# Mutating a nanobody against UreE from Nocardioidaceae

An isoleucine on a strand of the urease accessory protein UreE, from Nocardioidaceae, offers a binder both a hydrophobic side chain and a backbone open to hydrogen bonding. Beside it lies a helical surface bearing leucines and a glutamate. The binder here is a 124-residue nanobody. All structures and changes in binding are computed predictions, and none has been measured.

Target sequence: MERAQIAISDVSRHRLRVVTDAGTECVVALPRGVHLSDGAVLSIEDDRAVVVRVEAREWLRIQAHDVSAALRLGHLAGHLHWRVRFQDQELWVGRDDLGADYLARLSTLLEDGAITILDGGCT

Starting nanobody: QVQLVESGGSLVQPGGSLRLSCAASGRTSTIKIMGWFRQAPGKEREFVAAIIWKDDSTNYADSAKGRFTLSRDNTKNTVYLQMNSLKPDDTAVYYCAATRYGIENFAEEFFQYWGQGTQVTVSS

Structure prediction before any mutation:
């Protein structure tokens, strides 16, 4: 059974080209509103099947230490159009959305001790 | 504005011990974390150990746990890496690093200041 690795950013595209681990090139066309899940099985020509492997999303996990820090961090992330997930006192930011200057944008909050960059963040 | 100077790198036999030191100078009052990274030939630089300045808590890579001890001088801006039970796999250039950021993720991108490195070679 062949496997195709796709980026998590591509799971919602209705047309994409993939190359399997056996070197097979496939163009996938999906109905609108359908997206690929890890482990999805696609039928291809010659009654072969391809198993999709979705790349795990990497997150920068940021803990805010008080309400003021959380408001400042949330406002900054929204202003910069970062993709976020809210988990209690943590803001998870998709690493694909970070610009090269993201640490400069966070530097005051980091230096003041208002936020902490946590370990982990692969899901 | 912060300078880091490593010393103590040497050639040692397998099973031996070595103590590295790193002295910080300049605007050191803003340092929150100091630590060590290493880079073996042909490999990516990897985290070894870090000490949190405010409470002296320490963090170790899995490869260092139980063999390496990071400490600091209470009165100086100097950290020490005591390396015991050294193996050939520990052969690398060891770099001191420091950051002004509060972090619990010790990826090298979060460290702002770096020393020049000191060579440790473990060979029979």
């Amino acid at each position: 059974m062949e496997r195709a690795q796709i980026a998590i950013s591509d799971v919602s595209r209705h047309r994409l080209r993939v190359v399997t681990d056996a070197g097979t090139e496939c163009v996938v066309a999906l109905p609108r509103g359908v997206h690929l899940s890890d482990g999805a099985v696609l039928s291809i020509e010659d009654d072969r099947a391809v198993v999709v492997r979705v790349e795990a999303r990497e997150w920068l996990r940021i803990q805010a230490h008080d309400v003021s820090a959380a408001l400042r961090l949330g406002h900054l992330a929204g202003h910069l159009h970062w993709r976020v997930r809210f988990q209690d006192q943590e803001l998870w930011v998709g690493r694909d959305d970070l610009g090269a200057d993201y640490l400069a944008r966070l530097s005051t909050l980091l230096e003041d001790g208002a936020i902490t960059i946590l370990d982990g963040g692969c899901t | 504005q912060v300078q880091l100077v490593e010393s103590g790198g040497s050639l040692v036999q397998p099973g031996g011990s070595l103590r590295l030191s790193c002295a910080a100078s300049g605007r050191t009052s803003t340092i929150k974390i100091m630590g060590w990274f290493r880079q073996a030939p042909g490999k990516e630089r990897e985290f070894v150990a870090a000490i949190i300045w405010k409470d002296d808590s320490t963090n170790y890579a899995d490869s260092a746990k139980g063999r390496f001890t990071l400490s600091r001088d209470n009165t100086k801006n100097t950290v020490y890496l005591q390396m015991n039970s050294l193996k050939p796999d520990d052969t690398a250039v060891y770099y001191c690093a420091a950051t002004r950021y509060g972090i619990e993720n010790f990826a090298e991108e979060f460290f702002q200041y770096w020393g020049q490195g000191t060579q440790v070679t473990v060979s029979s």

Numbering runs sequentially along each chain and follows no antibody scheme. Mutations always refer to the binder.

In the starting model, the binder's CDR3 loop supplies most of the interface. Its residues Gly102, Glu104 and Asn105 make backbone hydrogen bonds with that target isoleucine, Ile117, while Ile103 and Phe110 rest against it. Binder Tyr101 lies on the helical surface, where Arg100 and the CDR1 residue Lys32 meet target Glu111. Binder Glu109 forms a salt bridge with target Arg95 and a hydrogen bond with target Tyr102. Each trial modifies the running best, initially this design, and is compared with it.

## Trial 1

p.Tyr101Val leaves the nanobody a much weaker predicted binder. The CDR3 tyrosine spans target Leu103, Ser107, Leu110 and Glu111, whereas the valine variant cannot be placed reliably on the target. Valine is hydrophobic, but probably too short to cover this stretch of helix.

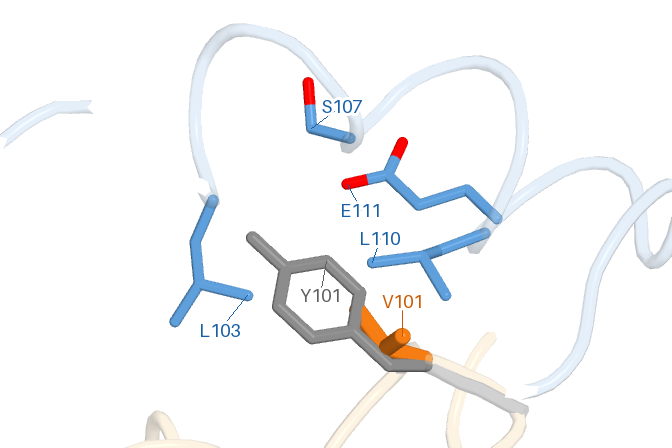
p.Tyr101Val overlaid on the earlier pose, with the old side chain in gray, the new one in orange, and target Leu103, Ser107, Leu110 and Glu111 in blue. Throughout, dashed lines are the polar contacts of just the one model drawn; the text goes by what most predictions agree on, which may be fewer bonds.

## Trial 2

Swapped into the running best, p.Tyr101Gly severely impairs predicted binding. The tyrosine's contacts with the helix give way to an uncertain binding mode. Glycine removes the side chain and adds flexibility, so this result, like that for valine, suggests that the ring helps anchor the loop.

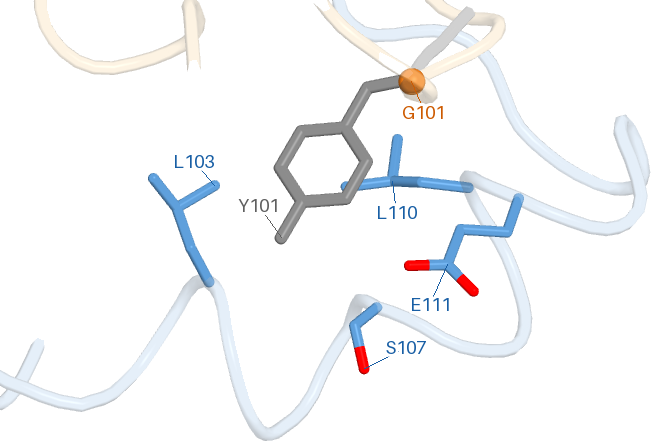
p.Tyr101Gly overlaid on the earlier pose, beside target Leu103, Ser107, Leu110 and Glu111.

## Trial 3

The p.Arg100Lys/p.Tyr101Ser/p.Asn105Ser variant shows greatly reduced predicted binding. In the running best, Arg100 forms a salt bridge with target Glu111, Tyr101 covers the helix, and Asn105 meets target Ile117 and Asp119. The variant yields no dependable complex. Losing the ring could be explanation enough, so the other two mutations cannot be judged. The starting design remains the running best.

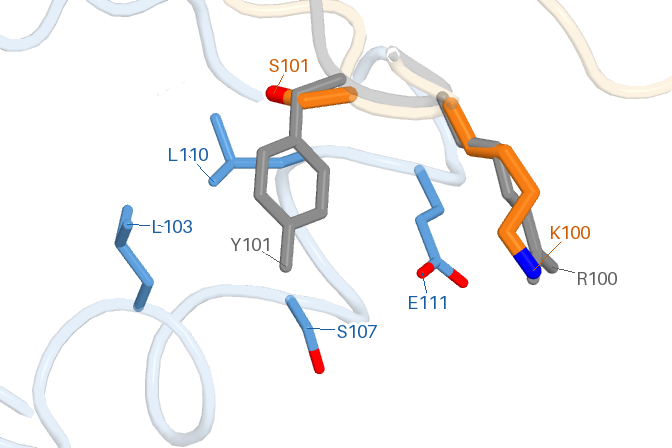
p.Tyr101Ser and p.Arg100Lys overlaid on the earlier pose, near target Leu103, Ser107, Leu110 and Glu111.

## Trial 4

The p.Lys32Arg/p.Glu104Arg variant is predicted to bind the target better. In CDR1, Arg32 keeps the lysine's hydrogen bond to the backbone of target Glu111, though not its packing. In CDR3, Arg104 keeps the backbone bond with target Ile117 but gives up the glutamate's contacts with Thr116 and Leu118. Elsewhere in the binder, Gln112 gains a hydrogen bond to Glu111, and Asn105 loses its backbone bond with Ile117.

These contacts do not clearly explain the gain. Trading a negative charge for a positive one may suit a site carrying Glu111, Asp112 and Asp119, although no new salt bridge appears. Both mutations are carried forward.

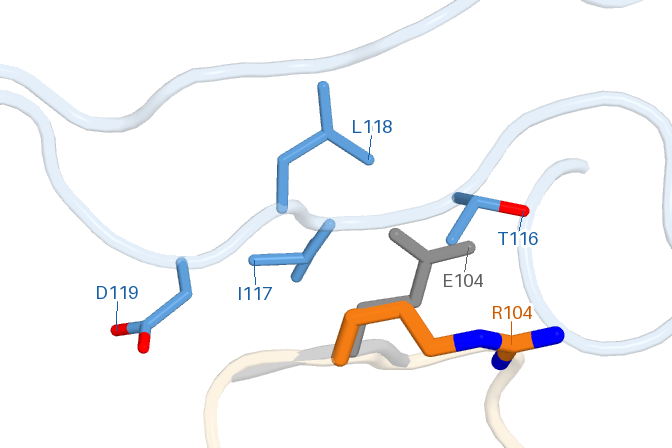
p.Glu104Arg beside target Thr116, Ile117, Leu118 and Asp119.

## Trial 5

For p.Ile52Gln, the takeaway is that predicted binding holds steady. This CDR2 position makes no lasting contact with the target as either isoleucine or glutamine, which probably explains why the added polarity matters little. Binder Arg104 picks up contact with target Leu118, to no evident benefit. The mutation is not kept.

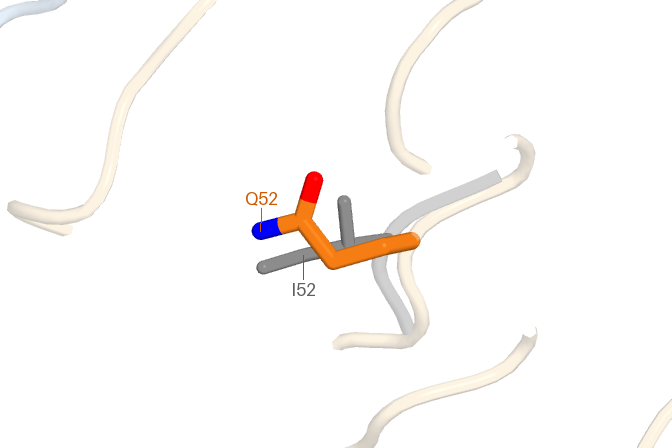
p.Ile52Gln, with no target residue near enough to be drawn.

## Trial 6

p.Glu109Ala/p.Phe110Leu leaves the nanobody a far weaker binder in the prediction. In the running best, Glu109 hydrogen-bonds to target Tyr102 and leans on Leu103, whereas alanine only grazes Leu103. Binder Phe110 reaches target Leu60, Leu103 and Ile117, and its leucine replacement no longer reaches Leu60. Binder Tyr101 also loses contact with target Ser107, and Gln112 loses its bond to Glu111.

New contacts, from Arg104 to target Leu118 and from Asn105 to the Ile117 backbone, do not compensate. The missing polar partner, the thinner hydrophobic cover or both could be responsible. Neither mutation is kept.

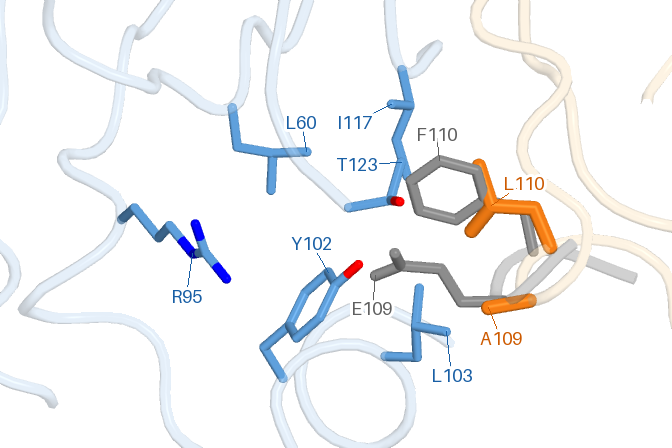
p.Phe110Leu and p.Glu109Ala among target Leu60, Arg95, Tyr102, Leu103, Ile117 and Thr123.

## Trial 7

Introduced into the running best, p.Tyr101Trp/p.Asn105Trp/p.Phe110Asp sharply impairs predicted binding. Beforehand, Tyr101 lies on the helix, Asn105 brushes target residues 117 to 119, and Phe110 covers hydrophobic side chains. Afterwards, no credible arrangement emerges. A charged aspartate against target Leu60, Leu103 and Ile117 is a likely liability, and the tryptophans may crowd the loop, but their effects cannot be separated. The variant is dropped.

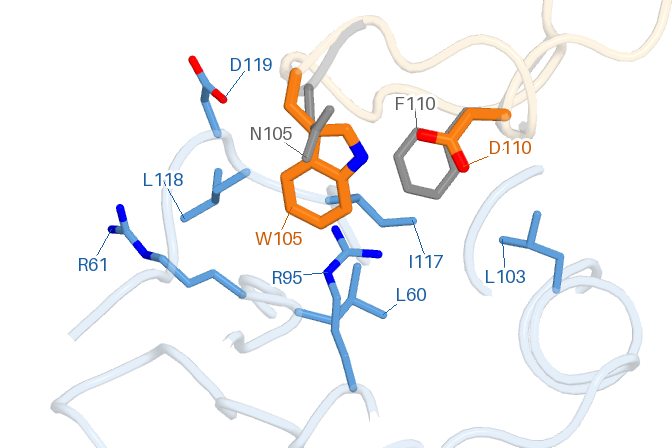
p.Asn105Trp and p.Phe110Asp overlaid on the earlier pose, near target Leu60, Arg95, Leu103, Ile117, Leu118 and Asp119.

## Trial 8

The p.Gly102Thr variant shows improved predicted binding. The CDR3 glycine offers only a backbone hydrogen bond with target Ile117. Threonine keeps it, adds a backbone bond with target Leu110, and nestles against Gly113 and Thr116. Its side chain also hydrogen-bonds to the backbone of Leu110 and Ile115.

A small hydroxyl-bearing residue seems well suited to this junction of helix and strand, where the target's backbone has polar groups to satisfy. Replacing glycine may also steady the loop. This variant becomes the running best.

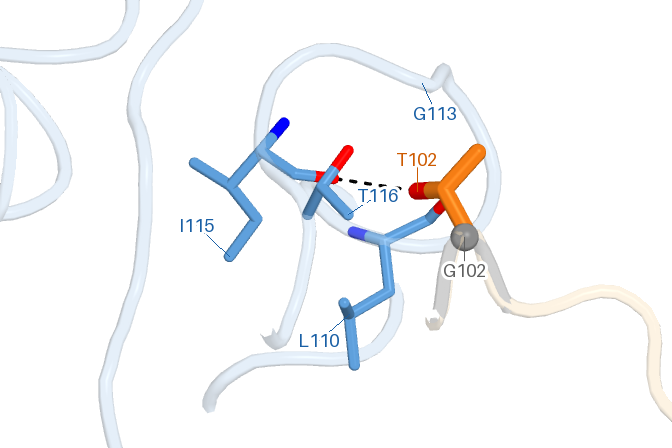
p.Gly102Thr beside target Leu110, Gly113, Ile115 and Thr116.

## Trial 9

The p.Thr102Ser/p.Ala107Ser/p.Gln112Asn variant is expected to bind the target better. Ser102 retains the backbone bonds with target Leu110 and Ile117, as well as the contact with Thr116. It gives up threonine's side-chain bonds to the target backbone and its contact with Gly113, and hydrogen-bonds to Thr116 instead.

Also in CDR3, position 107 stays clear of the target as either alanine or serine, while the shorter Asn112 loses the glutamine's bond to target Glu111. Serine may fit the junction more comfortably, but no single mutation can be credited. All three are carried forward.

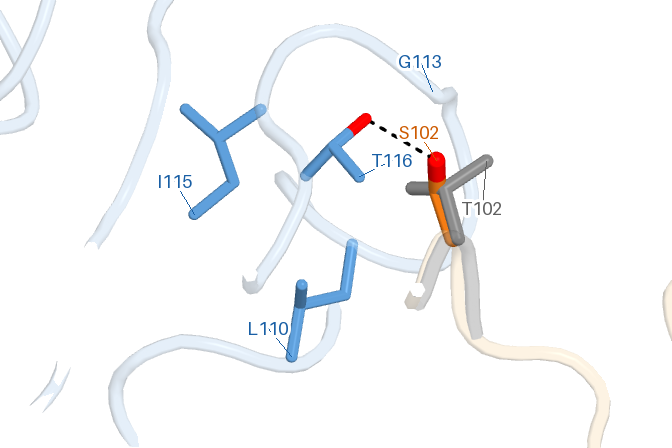
p.Thr102Ser beside target Leu110, Gly113, Ile115 and Thr116.

## Trial 10

The takeaway for p.Tyr101Ser/p.Ile103Val is that predicted binding deteriorates sharply. Tyr101 covers the helix and Ile103 rests on target Ile117 in the running best, but with both shortened, the nanobody's placement becomes unreliable. This fits the earlier results for small residues at position 101 and leaves valine's own effect unknown. Neither mutation is kept.

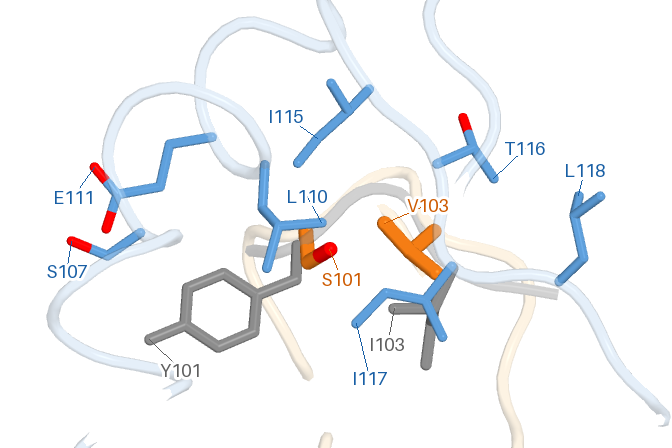
p.Tyr101Ser and p.Ile103Val overlaid on the earlier pose, near target Ser107, Leu110, Glu111, Thr116 and Ile117.

## Trial 11

p.Arg32His/p.Ile103His/p.Asn105Arg leaves the nanobody a much weaker predicted binder. In the running best, Arg32 bonds to the backbone of target Glu111 and Ile103 touches Ile117. Asn105 bonds to the backbone of target Ile117 and Leu118 and lies against Asp119. The variant's pose is too uncertain for new contacts to be read. A polar histidine may be a poor partner for Ile117, and arginine may be too long at position 105, but neither idea is tested alone. The running best is unchanged.

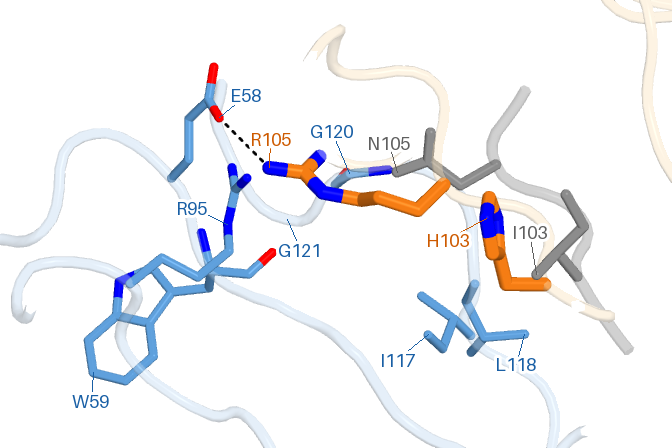
p.Asn105Arg and p.Ile103His near target Glu58, Trp59, Arg95, Ile117 and Leu118.

## Trial 12

Swapped into the running best, p.Arg100His/p.Arg104Tyr impairs predicted binding. His100 still touches target Glu111 but lacks the arginine's salt bridge, as expected of a shorter, mostly neutral side chain. Tyr104 keeps the backbone bond with target Ile117 and adds packing against Thr116 and Leu118, while binder Tyr101 loses contact with target Leu103. The added packing apparently does not offset these losses and the removal of two positive charges. The variant is set aside.

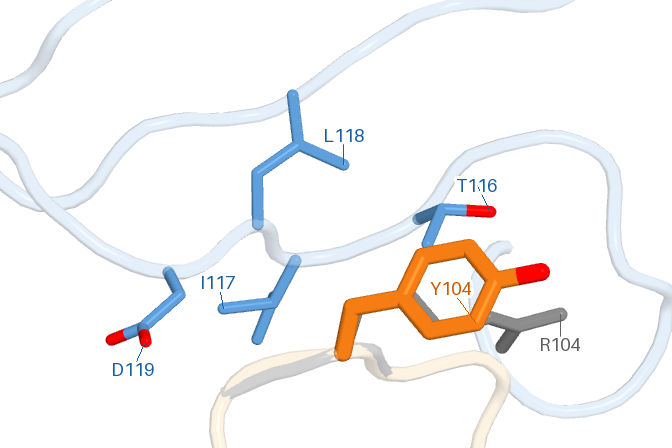
p.Arg104Tyr beside target Thr116, Ile117, Leu118 and Asp119.

## Trial 13

The p.Arg32Lys variant shows essentially unchanged predicted binding. Lysine makes the same hydrogen bond to the backbone of target Glu111 and regains packing against that residue. Either long, positive side chain seems to serve. This reversal also suggests that p.Glu104Arg drives the gain in trial 4, though the surrounding design now differs. Arg32 stays.

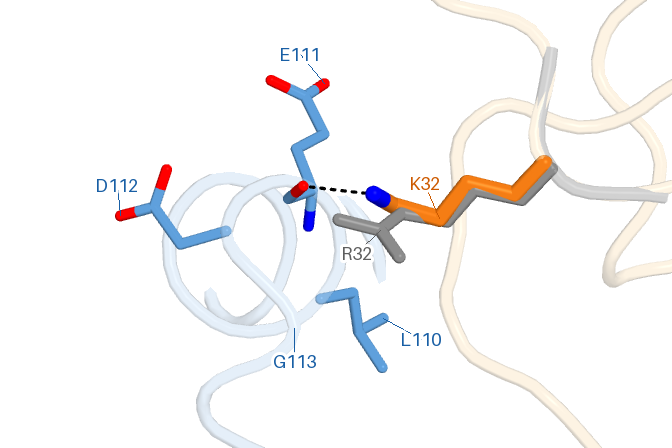
p.Arg32Lys beside target Leu110, Glu111, Asp112 and Gly113.

## Trial 14

The p.Arg32Lys/p.Arg100Asn/p.Arg104Tyr variant is predicted to bind the target worse. Lys32 behaves as it does alone, so it is an unlikely cause. Asn100 loses the salt bridge and only skims target Leu110 and Glu111. Tyr104 again lies against target Thr116 and Leu118, and binder Asn105 loses its bond to the Leu118 backbone.

As in trial 12, the lost salt bridge is a plausible cause. Both variants also replace Arg104, however, so the two positions cannot be disentangled. None of these mutations is kept.

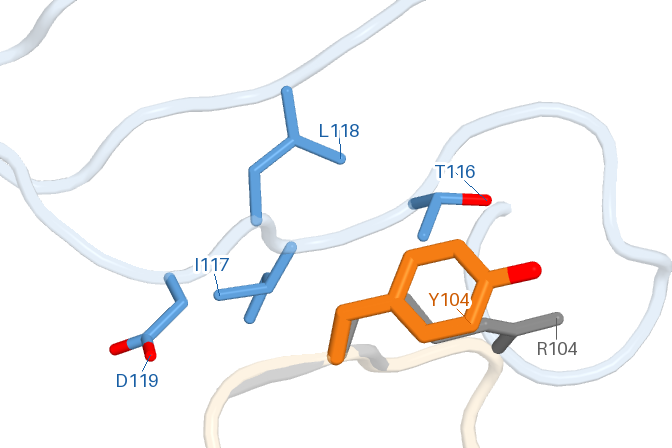
p.Arg104Tyr in this triple variant, beside target Thr116, Ile117, Leu118 and Asp119.

## Trial 15

For p.Tyr101Ile/p.Ile103Leu, predicted binding deteriorates greatly. Ile101 reaches only target Leu110, giving up the tyrosine's contacts with Leu103, Ser107 and Glu111. The new leucine at binder position 103 still meets target Ile117. Binder Arg104 gains contact with target Leu118, but Asn105 loses its backbone bond with Ile117. Reduced coverage of the helix is the likeliest explanation, in line with the valine result in trial 1. The variant is dropped.

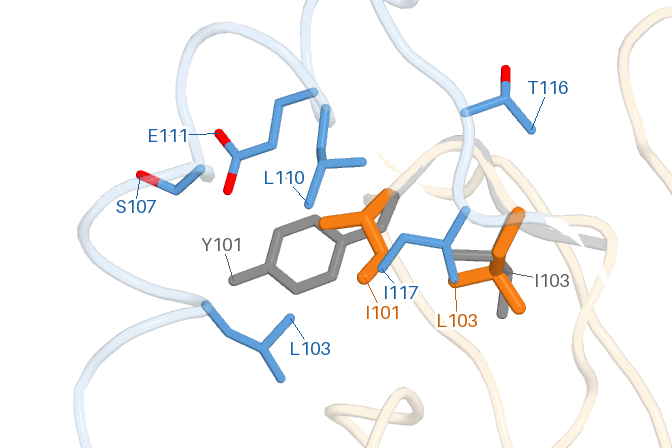
p.Tyr101Ile and p.Ile103Leu near target Leu103, Ser107, Leu110, Glu111, Thr116 and Ile117.

## Trial 16

p.Tyr101Phe/p.Ile103Val/p.Arg104Gly leaves the nanobody a far weaker binder in the prediction. Phe101 preserves the tyrosine's contacts along the helix, and Gly104 keeps the backbone bond with target Ile117. Val103, however, makes only glancing contact with target Thr116 and Ile117. Binder Asn105 loses its backbone bond with Ile117 and its contact with Asp119, and Phe110 loses target Leu60.

The contacts point to a loosened grip on the strand, perhaps from the smaller valine and the flexible, uncharged glycine. A role for the missing tyrosine hydroxyl cannot be excluded. The variant is not kept.

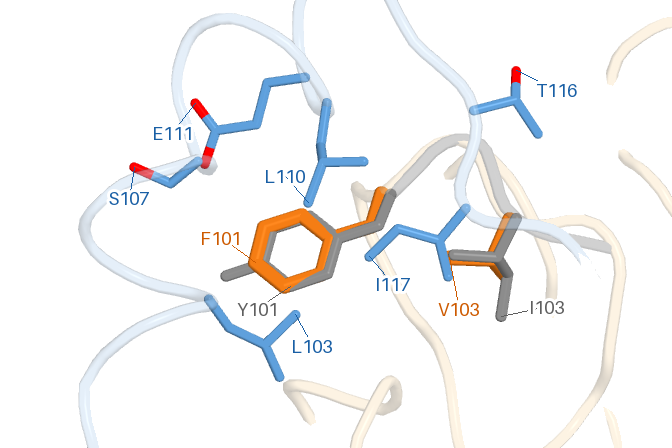
p.Tyr101Phe and p.Ile103Val near target Leu103, Ser107, Leu110, Glu111, Thr116 and Ile117.

## The overall best

The best design comes from trial 9 and differs from the start by p.Lys32Arg/p.Gly102Ser/p.Glu104Arg/p.Ala107Ser/p.Gln112Asn. It is predicted to bind far better than the starting nanobody, and its interface is modelled with confidence.

Final nanobody: QVQLVESGGSLVQPGGSLRLSCAASGRTSTIRIMGWFRQAPGKEREFVAAIIWKDDSTNYADSAKGRFTLSRDNTKNTVYLQMNSLKPDDTAVYYCAATRYSIRNFSEEFFNYWGQGTQVTVSS

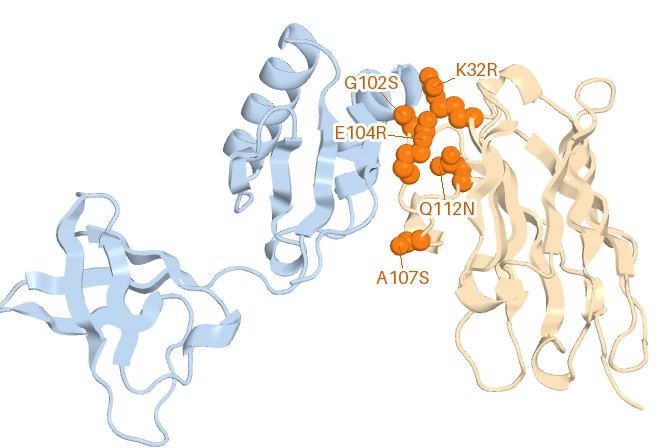
The whole final complex, with the target in pale blue, the binder in pale orange, and side chains that differ from the start as orange spheres.

## What this target wants from a binder

The predictions favor a CDR3 that holds the helix and the neighboring strand together. On the helix, they favor tyrosine at binder position 101, spanning target Leu103, Ser107, Leu110 and Glu111. Next to it, they favor Arg100 for a salt bridge with Glu111, and arginine or lysine at position 32 to reach that residue's backbone.

Along the strand, the favored arrangement has binder positions 102, 104 and 105 making backbone hydrogen bonds with target Ile117. Serine or threonine at 102 also links the loop to target Leu110, and the step from glycine to threonine is the only gain isolated to one mutation. The evidence for Arg104 and Asn105 is less direct. So is that for the hydrophobic Ile103 and Phe110 against Ile117, and for the acidic Glu109 facing target Arg95 and Tyr102, since all were changed only in combination.

The predictions argue most clearly against small or aliphatic residues at binder position 101. More tentatively, they disfavor removing the positive charges at 100 and 104 together, shrinking the side chains at 103, 109 or 110, and placing polar or charged groups against the target's hydrophobic patch.